# A minibinder for a MoaD/ThiS family protein

The target was a MoaD/ThiS family protein from Bellilinea.

Target sequence: MPKAVHRRKKEMAETIRVQISAPFEVPGQDTAGWVQLPAGSRVSDLLRLARPPLALRLLPVVVNGKTAGRRHVLQDGDRVVFLLPMSGG

Starting binder: MNLFKIAFSYYSEDEKEKFLYAFEYAKKNGHLDKEALEFLKDIFGEDDEEEVKSDLKELYKELNA

Backbone model:
């Protein structure tokens, strides 16, 4: 059954996929950086899933090129980047 | 300079005041204020007050080191 138009409206569906760039491992992340999350998931839910060290949980987050707060609701296809200062000192 | 100080520097003055208030309240009372608890659960990605209190103590230990 083709649902092309319906599929484009399914950002309220059961799961979403987001692409994550982070200095920590995210469970279920594929080699291209995608992770499946329940629809309605927030950035904070990603932190609960990944459980990185505390300092990394405090890092600023950019979603689709814009700074986002921990309560930001993720959408299907979002690109999430955790900003890390220059590592290794 | 440690990662805690760097990460914390990205927070607004209003947010920093919330962290300080929460820390001082918990130190004085042994538990978190309810509004602070919900705020910190989201920041730390924790579901339990004891974990939040532990994270808050760690944060302030590192900030004051």
């Amino acid at each position: 059954m083709p649902k092309a138009v319906h599929r484009r409206k399914k950002e309220m569906a059961e799961t979403i996929r987001v692409q994550i760039s982070a200095p920590f491992e995210v469970p279920g992340q594929d080699t291209a950086g995608w992770v499946q999350l329940p629809a309605g998931s927030r950035v904070s839910d990603l932190l609960r899933l990944a459980r990185p060290p505390l300092a990394l949980r405090l890092l600023p987050v950019v979603v689709n090129g814009k700074t986002a707060g921990r309560r930001h609701v993720l959408q299907d296809g979002d690109r999430v980047v955790f900003l890390l200062p220059m590592s290794g000192g | 300079m440690n990662l805690f100080k760097i990460a914390f520097s990205y927070y607004s003055e209003d947010e920093k005041e919330k962290f300080l208030y929460a820390f001082e309240y918990a130190k004085k009372n042994g538990h978190l204020d309810k509004e602070a608890l919900e705020f910190l659960k989201d920041i730390f990605g924790e579901d339990d007050e004891e974990e939040v209190k532990s994270d808050l103590k760690e944060l302030y230990k590192e900030l004051n080191a």

All structures and changes in binding were computed, not measured.

1. The swap p.Leu59Phe enlarged a residue in the binder's fourth helix that only grazed target Leu54 and Leu58. Introduced into the starting design, it left predicted binding about the same and was not kept. The ring packed against target Leu58, but this extra nonpolar contact apparently added little.

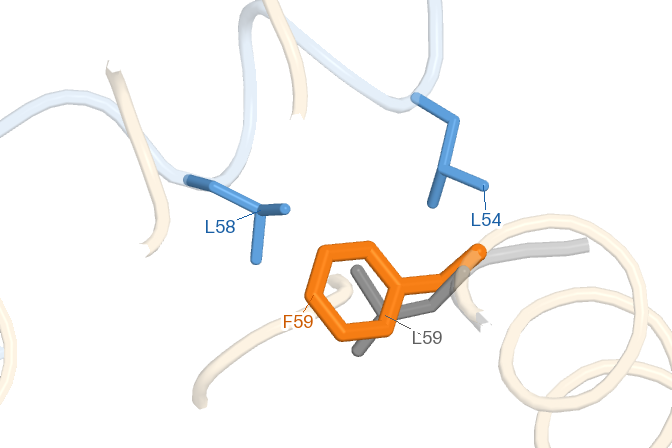
Binder p.Leu59Phe beside target Leu54 and Leu58, with the old side chain gray, the new one orange and target residues blue. Dashes in these pictures mark polar contacts in a single prediction; a bond that most other predictions lack is treated as absent in the text.

2. The swap p.Asp33Ser altered a binder loop residue with no lasting target contact. The complex was predicted to form about as readily, and Asp33 stayed. Serine made no steady contact either, suggesting that charge here mattered little to recognition.

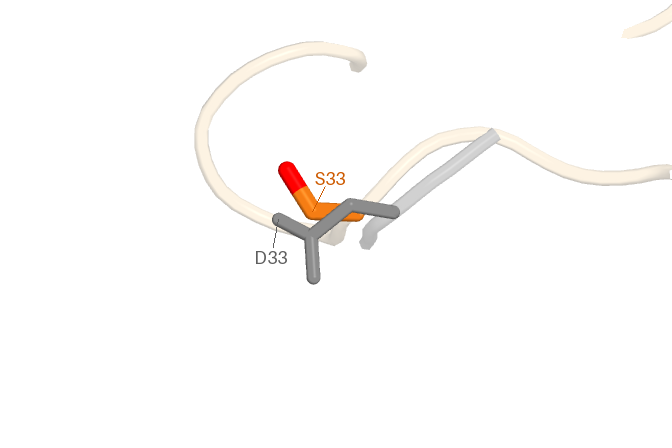
Binder p.Asp33Ser, with no target residue near enough to be drawn.

3. The swap p.Gly45Glu added a side chain to a binder loop position that brushed target Ser44, Leu47 and Arg48. The variant roughly matched the running best in predicted binding and was set aside. Glutamate rested against target Ser44 and Leu47, while binder Tyr11 lost its packing against target Leu58, so gain and loss may have cancelled.

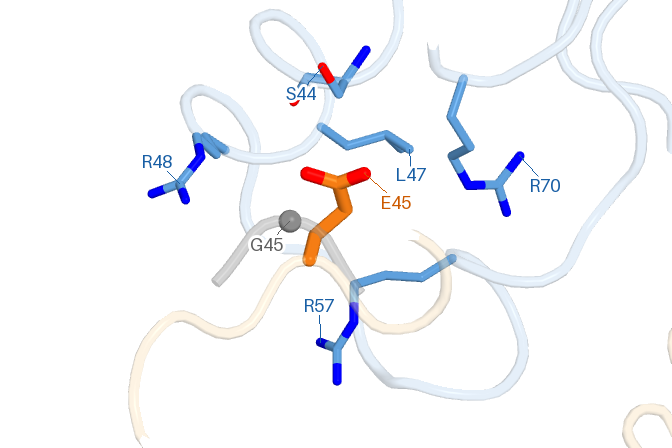
Binder p.Gly45Glu with target Ser44, Leu47, Arg48, Arg57 and Arg70.

4. The swap p.Glu51Lys reversed a charge in the binder's fourth helix, where glutamate had no steady target contact. By the model's reckoning, the variant was a stronger binder, and it became the running best. Lysine lay near target Arg51, a pairing of like charges that did not explain the gain.

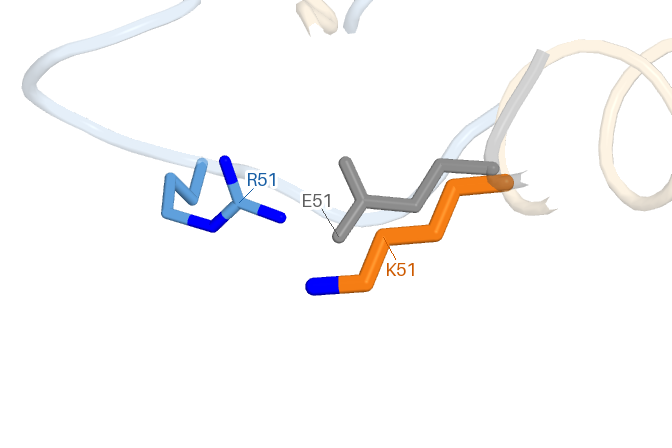
Binder p.Glu51Lys beside target Arg51.

5. The swap p.Ala7Leu enlarged a residue in the binder's first helix that packed against target Leu58. Binding was predicted to be greatly improved, and the swap was carried forward. Leucine reached target Leu58, Leu59 and Pro85, and binder Ile43 gained a backbone hydrogen bond to target Arg70. The longer side chain probably filled nonpolar space that alanine had left open.

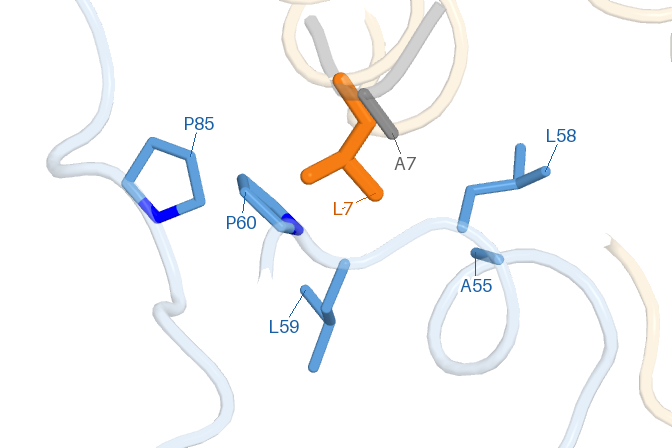
Binder p.Ala7Leu with target Ala55, Leu58, Leu59, Pro60 and Pro85.

6. The swap p.Phe44Val replaced a ring in the binder's third helix that lay against target Leu54 and Leu58. Against the running best, the variant lost heavily on predicted affinity. Valine made a backbone hydrogen bond to target Arg57 but packed against neither leucine, probably because it was too short.

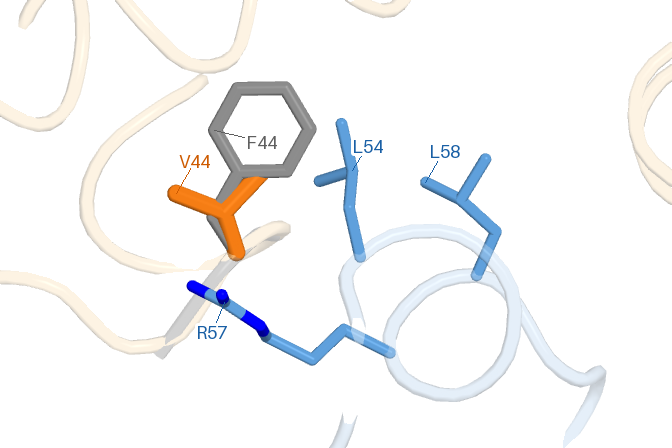
Binder p.Phe44Val with target Leu54, Arg57 and Leu58.

7. This trial combined p.Glu46Tyr, in a binder loop, with p.Glu58His, in the fourth helix. Glu46 had formed a salt bridge with target Arg57, and Glu58 had rested on target Leu54. Swapped into the running best, the pair severely impaired predicted binding. Tyrosine packed against and hydrogen-bonded to target Arg57, with a backbone hydrogen bond to Arg48. Histidine still met target Leu54, but binder Asp47 stopped packing against target Arg48. The missing salt bridge may have outweighed the new contacts, although this trial could not separate the swaps.

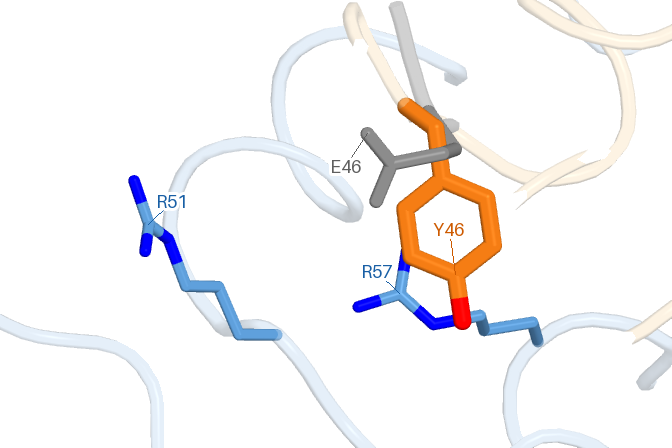
Binder p.Glu46Tyr with target Arg51 and Arg57.

8. The swap p.Tyr11Ile replaced a binder loop residue that packed against target Leu58 and hydrogen-bonded to its backbone. The complex was expected to form far less readily. Isoleucine, lacking both ring and hydroxyl, scarcely reached that leucine. Binder Ile6, Ile43 and Phe44 also lost contacts with target Pro85, Arg70 and Leu58, respectively, suggesting that tyrosine helped seat the wider interface.

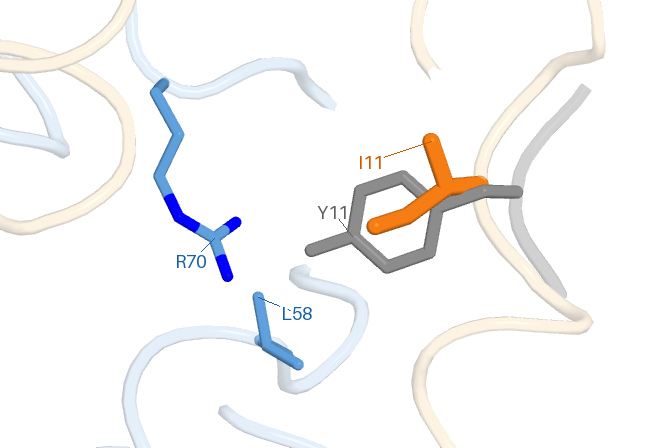
Binder p.Tyr11Ile with target Leu58 and Arg70.

9. The swap p.Lys51Trp changed the binder's fourth-helix lysine near target Arg51. In the prediction, the variant fell far short of the running best. Tryptophan only skimmed that arginine, and its large ring may have been left exposed at a site better suited to a polar residue.

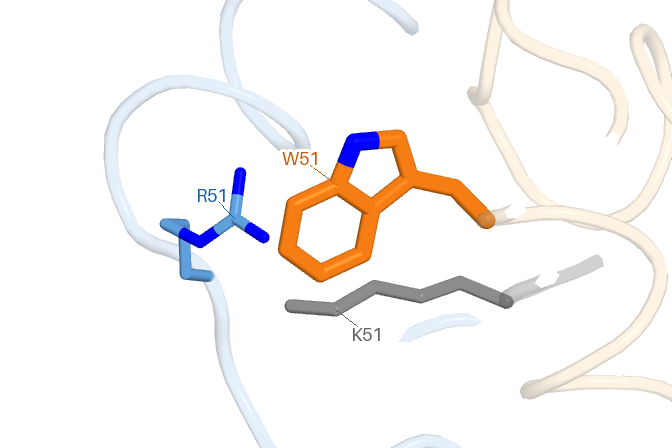
Binder p.Lys51Trp beside target Arg51.

10. The swap p.Glu46Tyr, this time alone, replaced the binder loop glutamate that paired with target Arg57. The model rated the variant a much weaker binder than the running best. Tyrosine packed against that arginine without balancing its charge, and binder Asp42 lost its salt bridge to target Arg48. This swap was therefore enough for a large loss, probably because the arginine-rich surface favored an acid.

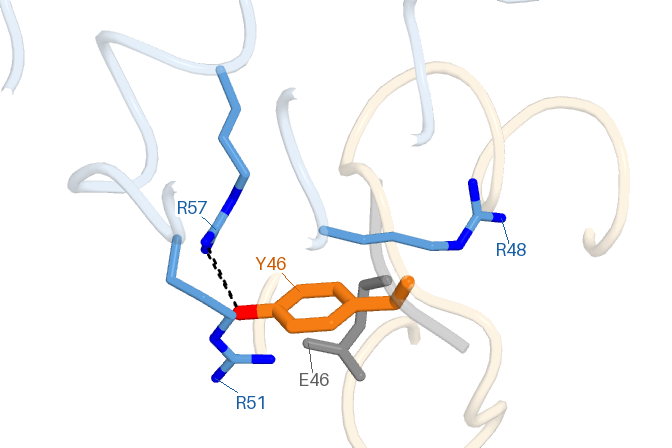
Binder p.Glu46Tyr with target Arg48, Arg51 and Arg57.

11. The swap p.Asp42Gly removed a side chain in the binder's third helix that formed salt bridges with target Arg48 and Arg71 and packed against the latter. Binding was predicted to be badly compromised. Glycine made only glancing contact with target Ser44, Arg48 and Arg70. Lost charge pairing was the likely cause, and glycine may also have loosened the helix.

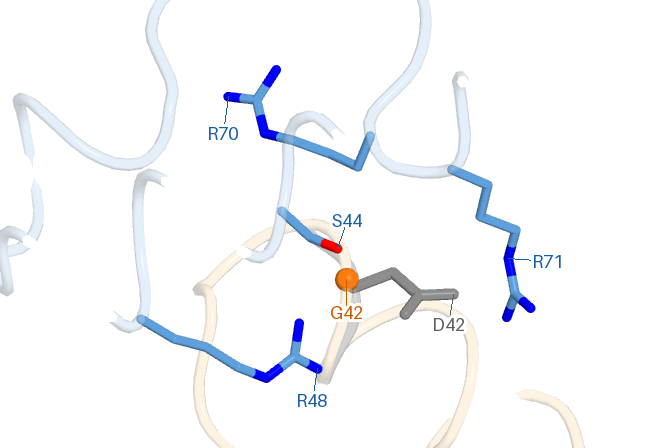
Binder p.Asp42Gly with target Ser44, Arg48, Arg70 and Arg71.

12. This trial paired p.Lys51Ile with p.Leu59Ile in the binder's fourth helix, where Lys51 lay near target Arg51 and binder Leu59 grazed target Leu54 and Leu58. The variant lost to the running best on computed affinity by a wide margin. Ile59 packed against both target leucines, but Ile51 found no steady partner, and binder Glu46 lost its salt bridge to target Arg57. That loss, or a nonpolar residue at position 51, may have outweighed the closer packing; neither swap was tested alone.

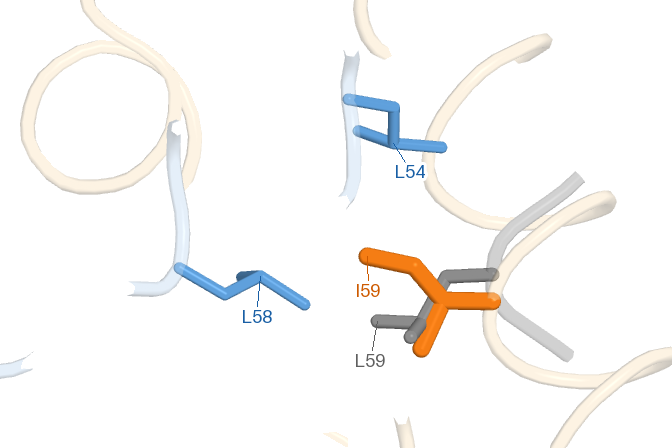
Binder p.Leu59Ile with target Leu54 and Leu58.

13. The swaps p.Phe4Trp and p.Leu7Ile altered the binder's first helix. Phe4 had packed against target Leu54, Ala55 and Leu58, and Leu7 against target Leu58, Leu59 and Pro85. Placed in the running best, the pair sharply reduced predicted binding. Tryptophan kept the same partners, isoleucine traded target Pro85 for Ala55, and binder Ile43 lost its backbone hydrogen bond to target Arg70. Either the bulkier ring or the altered branching could have shifted the fit.

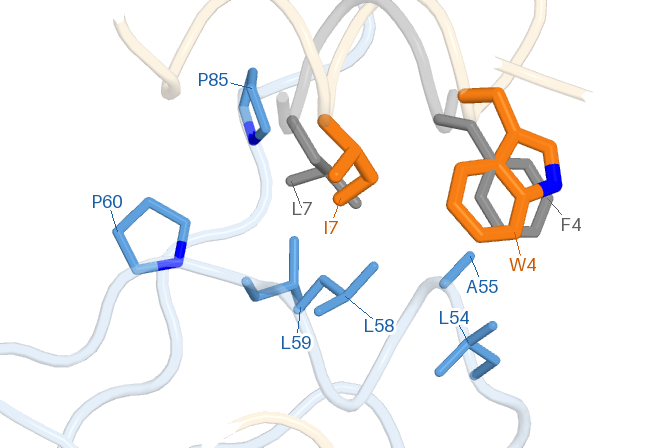
Binder p.Phe4Trp and p.Leu7Ile with target Leu54, Ala55, Leu58, Leu59, Pro60 and Pro85.

14. This trial joined p.Phe4Val, in the binder's first helix, with p.Asp55Asn, in its fourth. Phe4 had touched target Leu54, Ala55 and Leu58, and Asp55 had rested on target Leu54. The complex was predicted to form more readily, and both swaps entered the running best. Valine packed only against target Ala55, asparagine stayed on target Leu54, and binder Ile6 and Phe44 lost their packing against target Pro85 and Leu58, respectively. These sparser contacts did not explain the gain. Removing a charge beside a leucine may have helped, but neither swap could be credited alone.

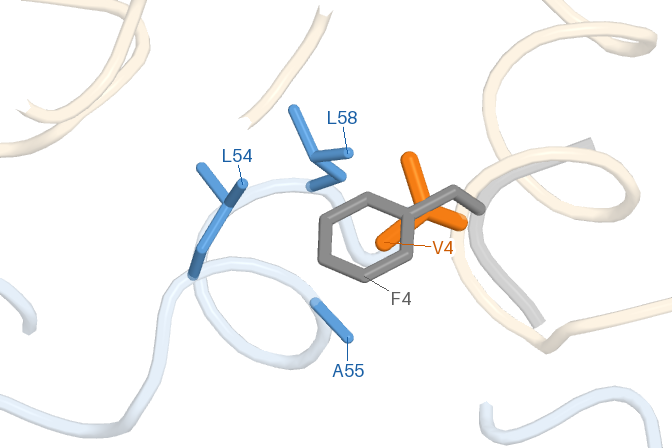
Binder p.Phe4Val with target Leu54, Ala55 and Leu58.

15. The swaps p.Glu46Leu and p.Asn55Leu changed the binder loop glutamate, by then only brushing target Arg48, Arg51 and Arg57, and the fourth-helix asparagine that lay on target Leu54. The variant greatly underperformed the running best in modelled binding. Both leucines packed against target Leu54 and Arg57; Leu55 also reached target Leu58, and Leu46 made a backbone hydrogen bond to target Arg48. Binder Asp47 stopped packing against that arginine. Added packing perhaps could not replace an acid near the arginines, though the swaps were not separated.

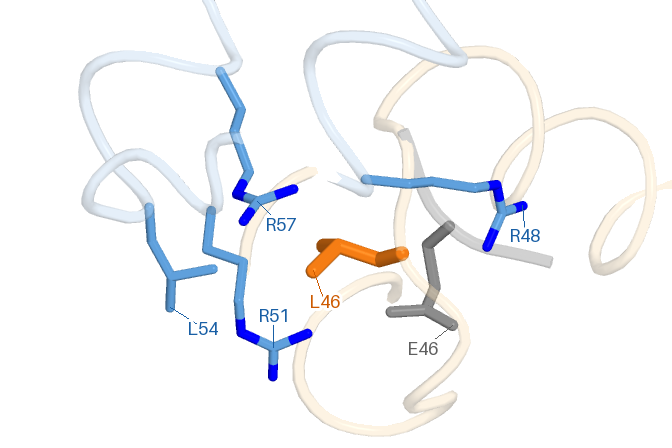
Binder p.Glu46Leu with target Arg48, Arg51, Leu54 and Arg57.

16. This trial combined p.Ile43Ala and p.Phe44Lys in the binder's third helix. The old residues had made backbone hydrogen bonds to target Arg70 and Arg57, respectively, and Phe44 had packed against target Leu54. By the model's estimate, the variant bound far more weakly than the running best. It could not be placed reliably on the target, so its contacts were unknown. Lost nonpolar bulk at either position was a plausible cause.

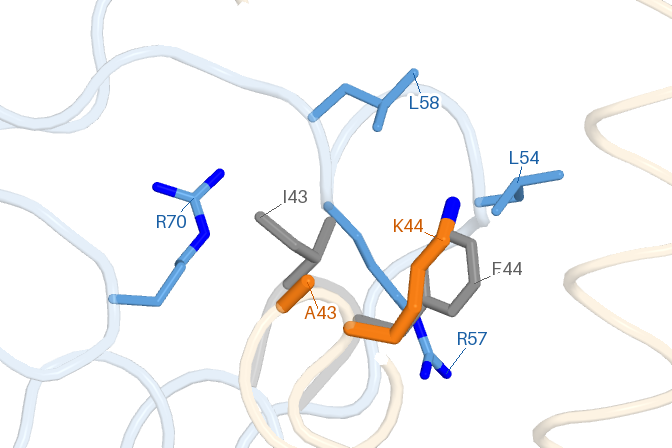
Binder p.Ile43Ala and p.Phe44Lys with target Leu54, Arg57, Leu58 and Arg70.

17. The swap p.Leu59His replaced the binder's fourth-helix leucine that lightly touched target Leu54 and Leu58. Binding was expected to be severely compromised. The modelled arrangement was too uncertain to assign contacts. Since phenylalanine had been tolerated in the starting design, histidine's polarity seemed a likelier cause than its ring.

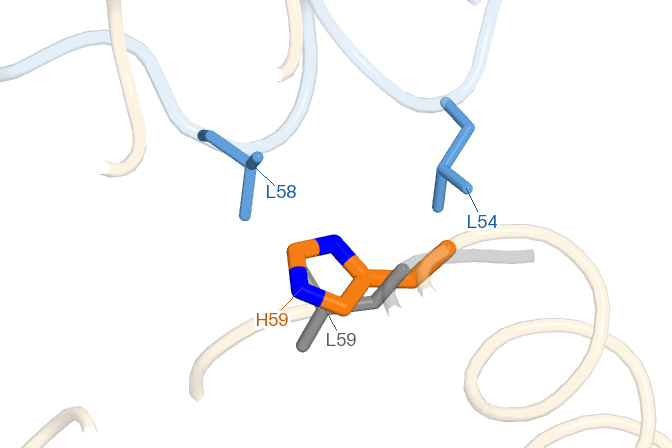
Binder p.Leu59His with target Leu54 and Leu58.

The best design overall came from trial 14 and carried p.Phe4Val, p.Ala7Leu, p.Glu51Lys and p.Asp55Asn. It was predicted to bind far better than the starting design, with a confidently modelled interface.

Final binder: MNLVKILFSYYSEDEKEKFLYAFEYAKKNGHLDKEALEFLKDIFGEDDEEKVKSNLKELYKELNA

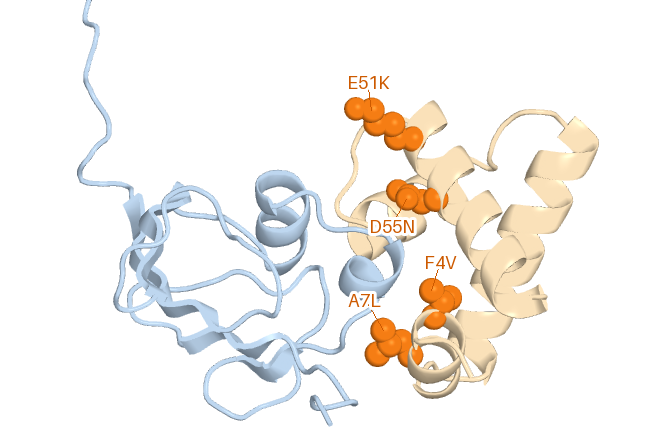
The whole final complex, with the target pale blue, the binder pale orange and side chains that differ from the start as orange spheres.

The predictions favored a binder that covered the target's nonpolar patch and offered acids to its arginines. On the patch, binder Leu7 gave the clearest gain by reaching target Leu58, Leu59 and Pro85. Binder Tyr11 supplied a ring and a hydrogen bond at target Leu58, and binder Phe44 a large nonpolar side chain against target Leu54. Among the acids, the preferred choices were binder Asp42, paired with target Arg48 and Arg71, and binder Glu46, near target Arg57.

Elsewhere in the binder, the predictions favored Val4 and Asn55 as a pair, Lys51 for reasons the contacts left unclear, and leucine or phenylalanine at position 59. They argued against shrinking Tyr11 or Phe44, removing the acid at 42 or 46, and placing a bulky nonpolar residue at 51 or histidine at 59. Extra packing brought no predicted benefit in variants that also gave up an acid facing the arginines.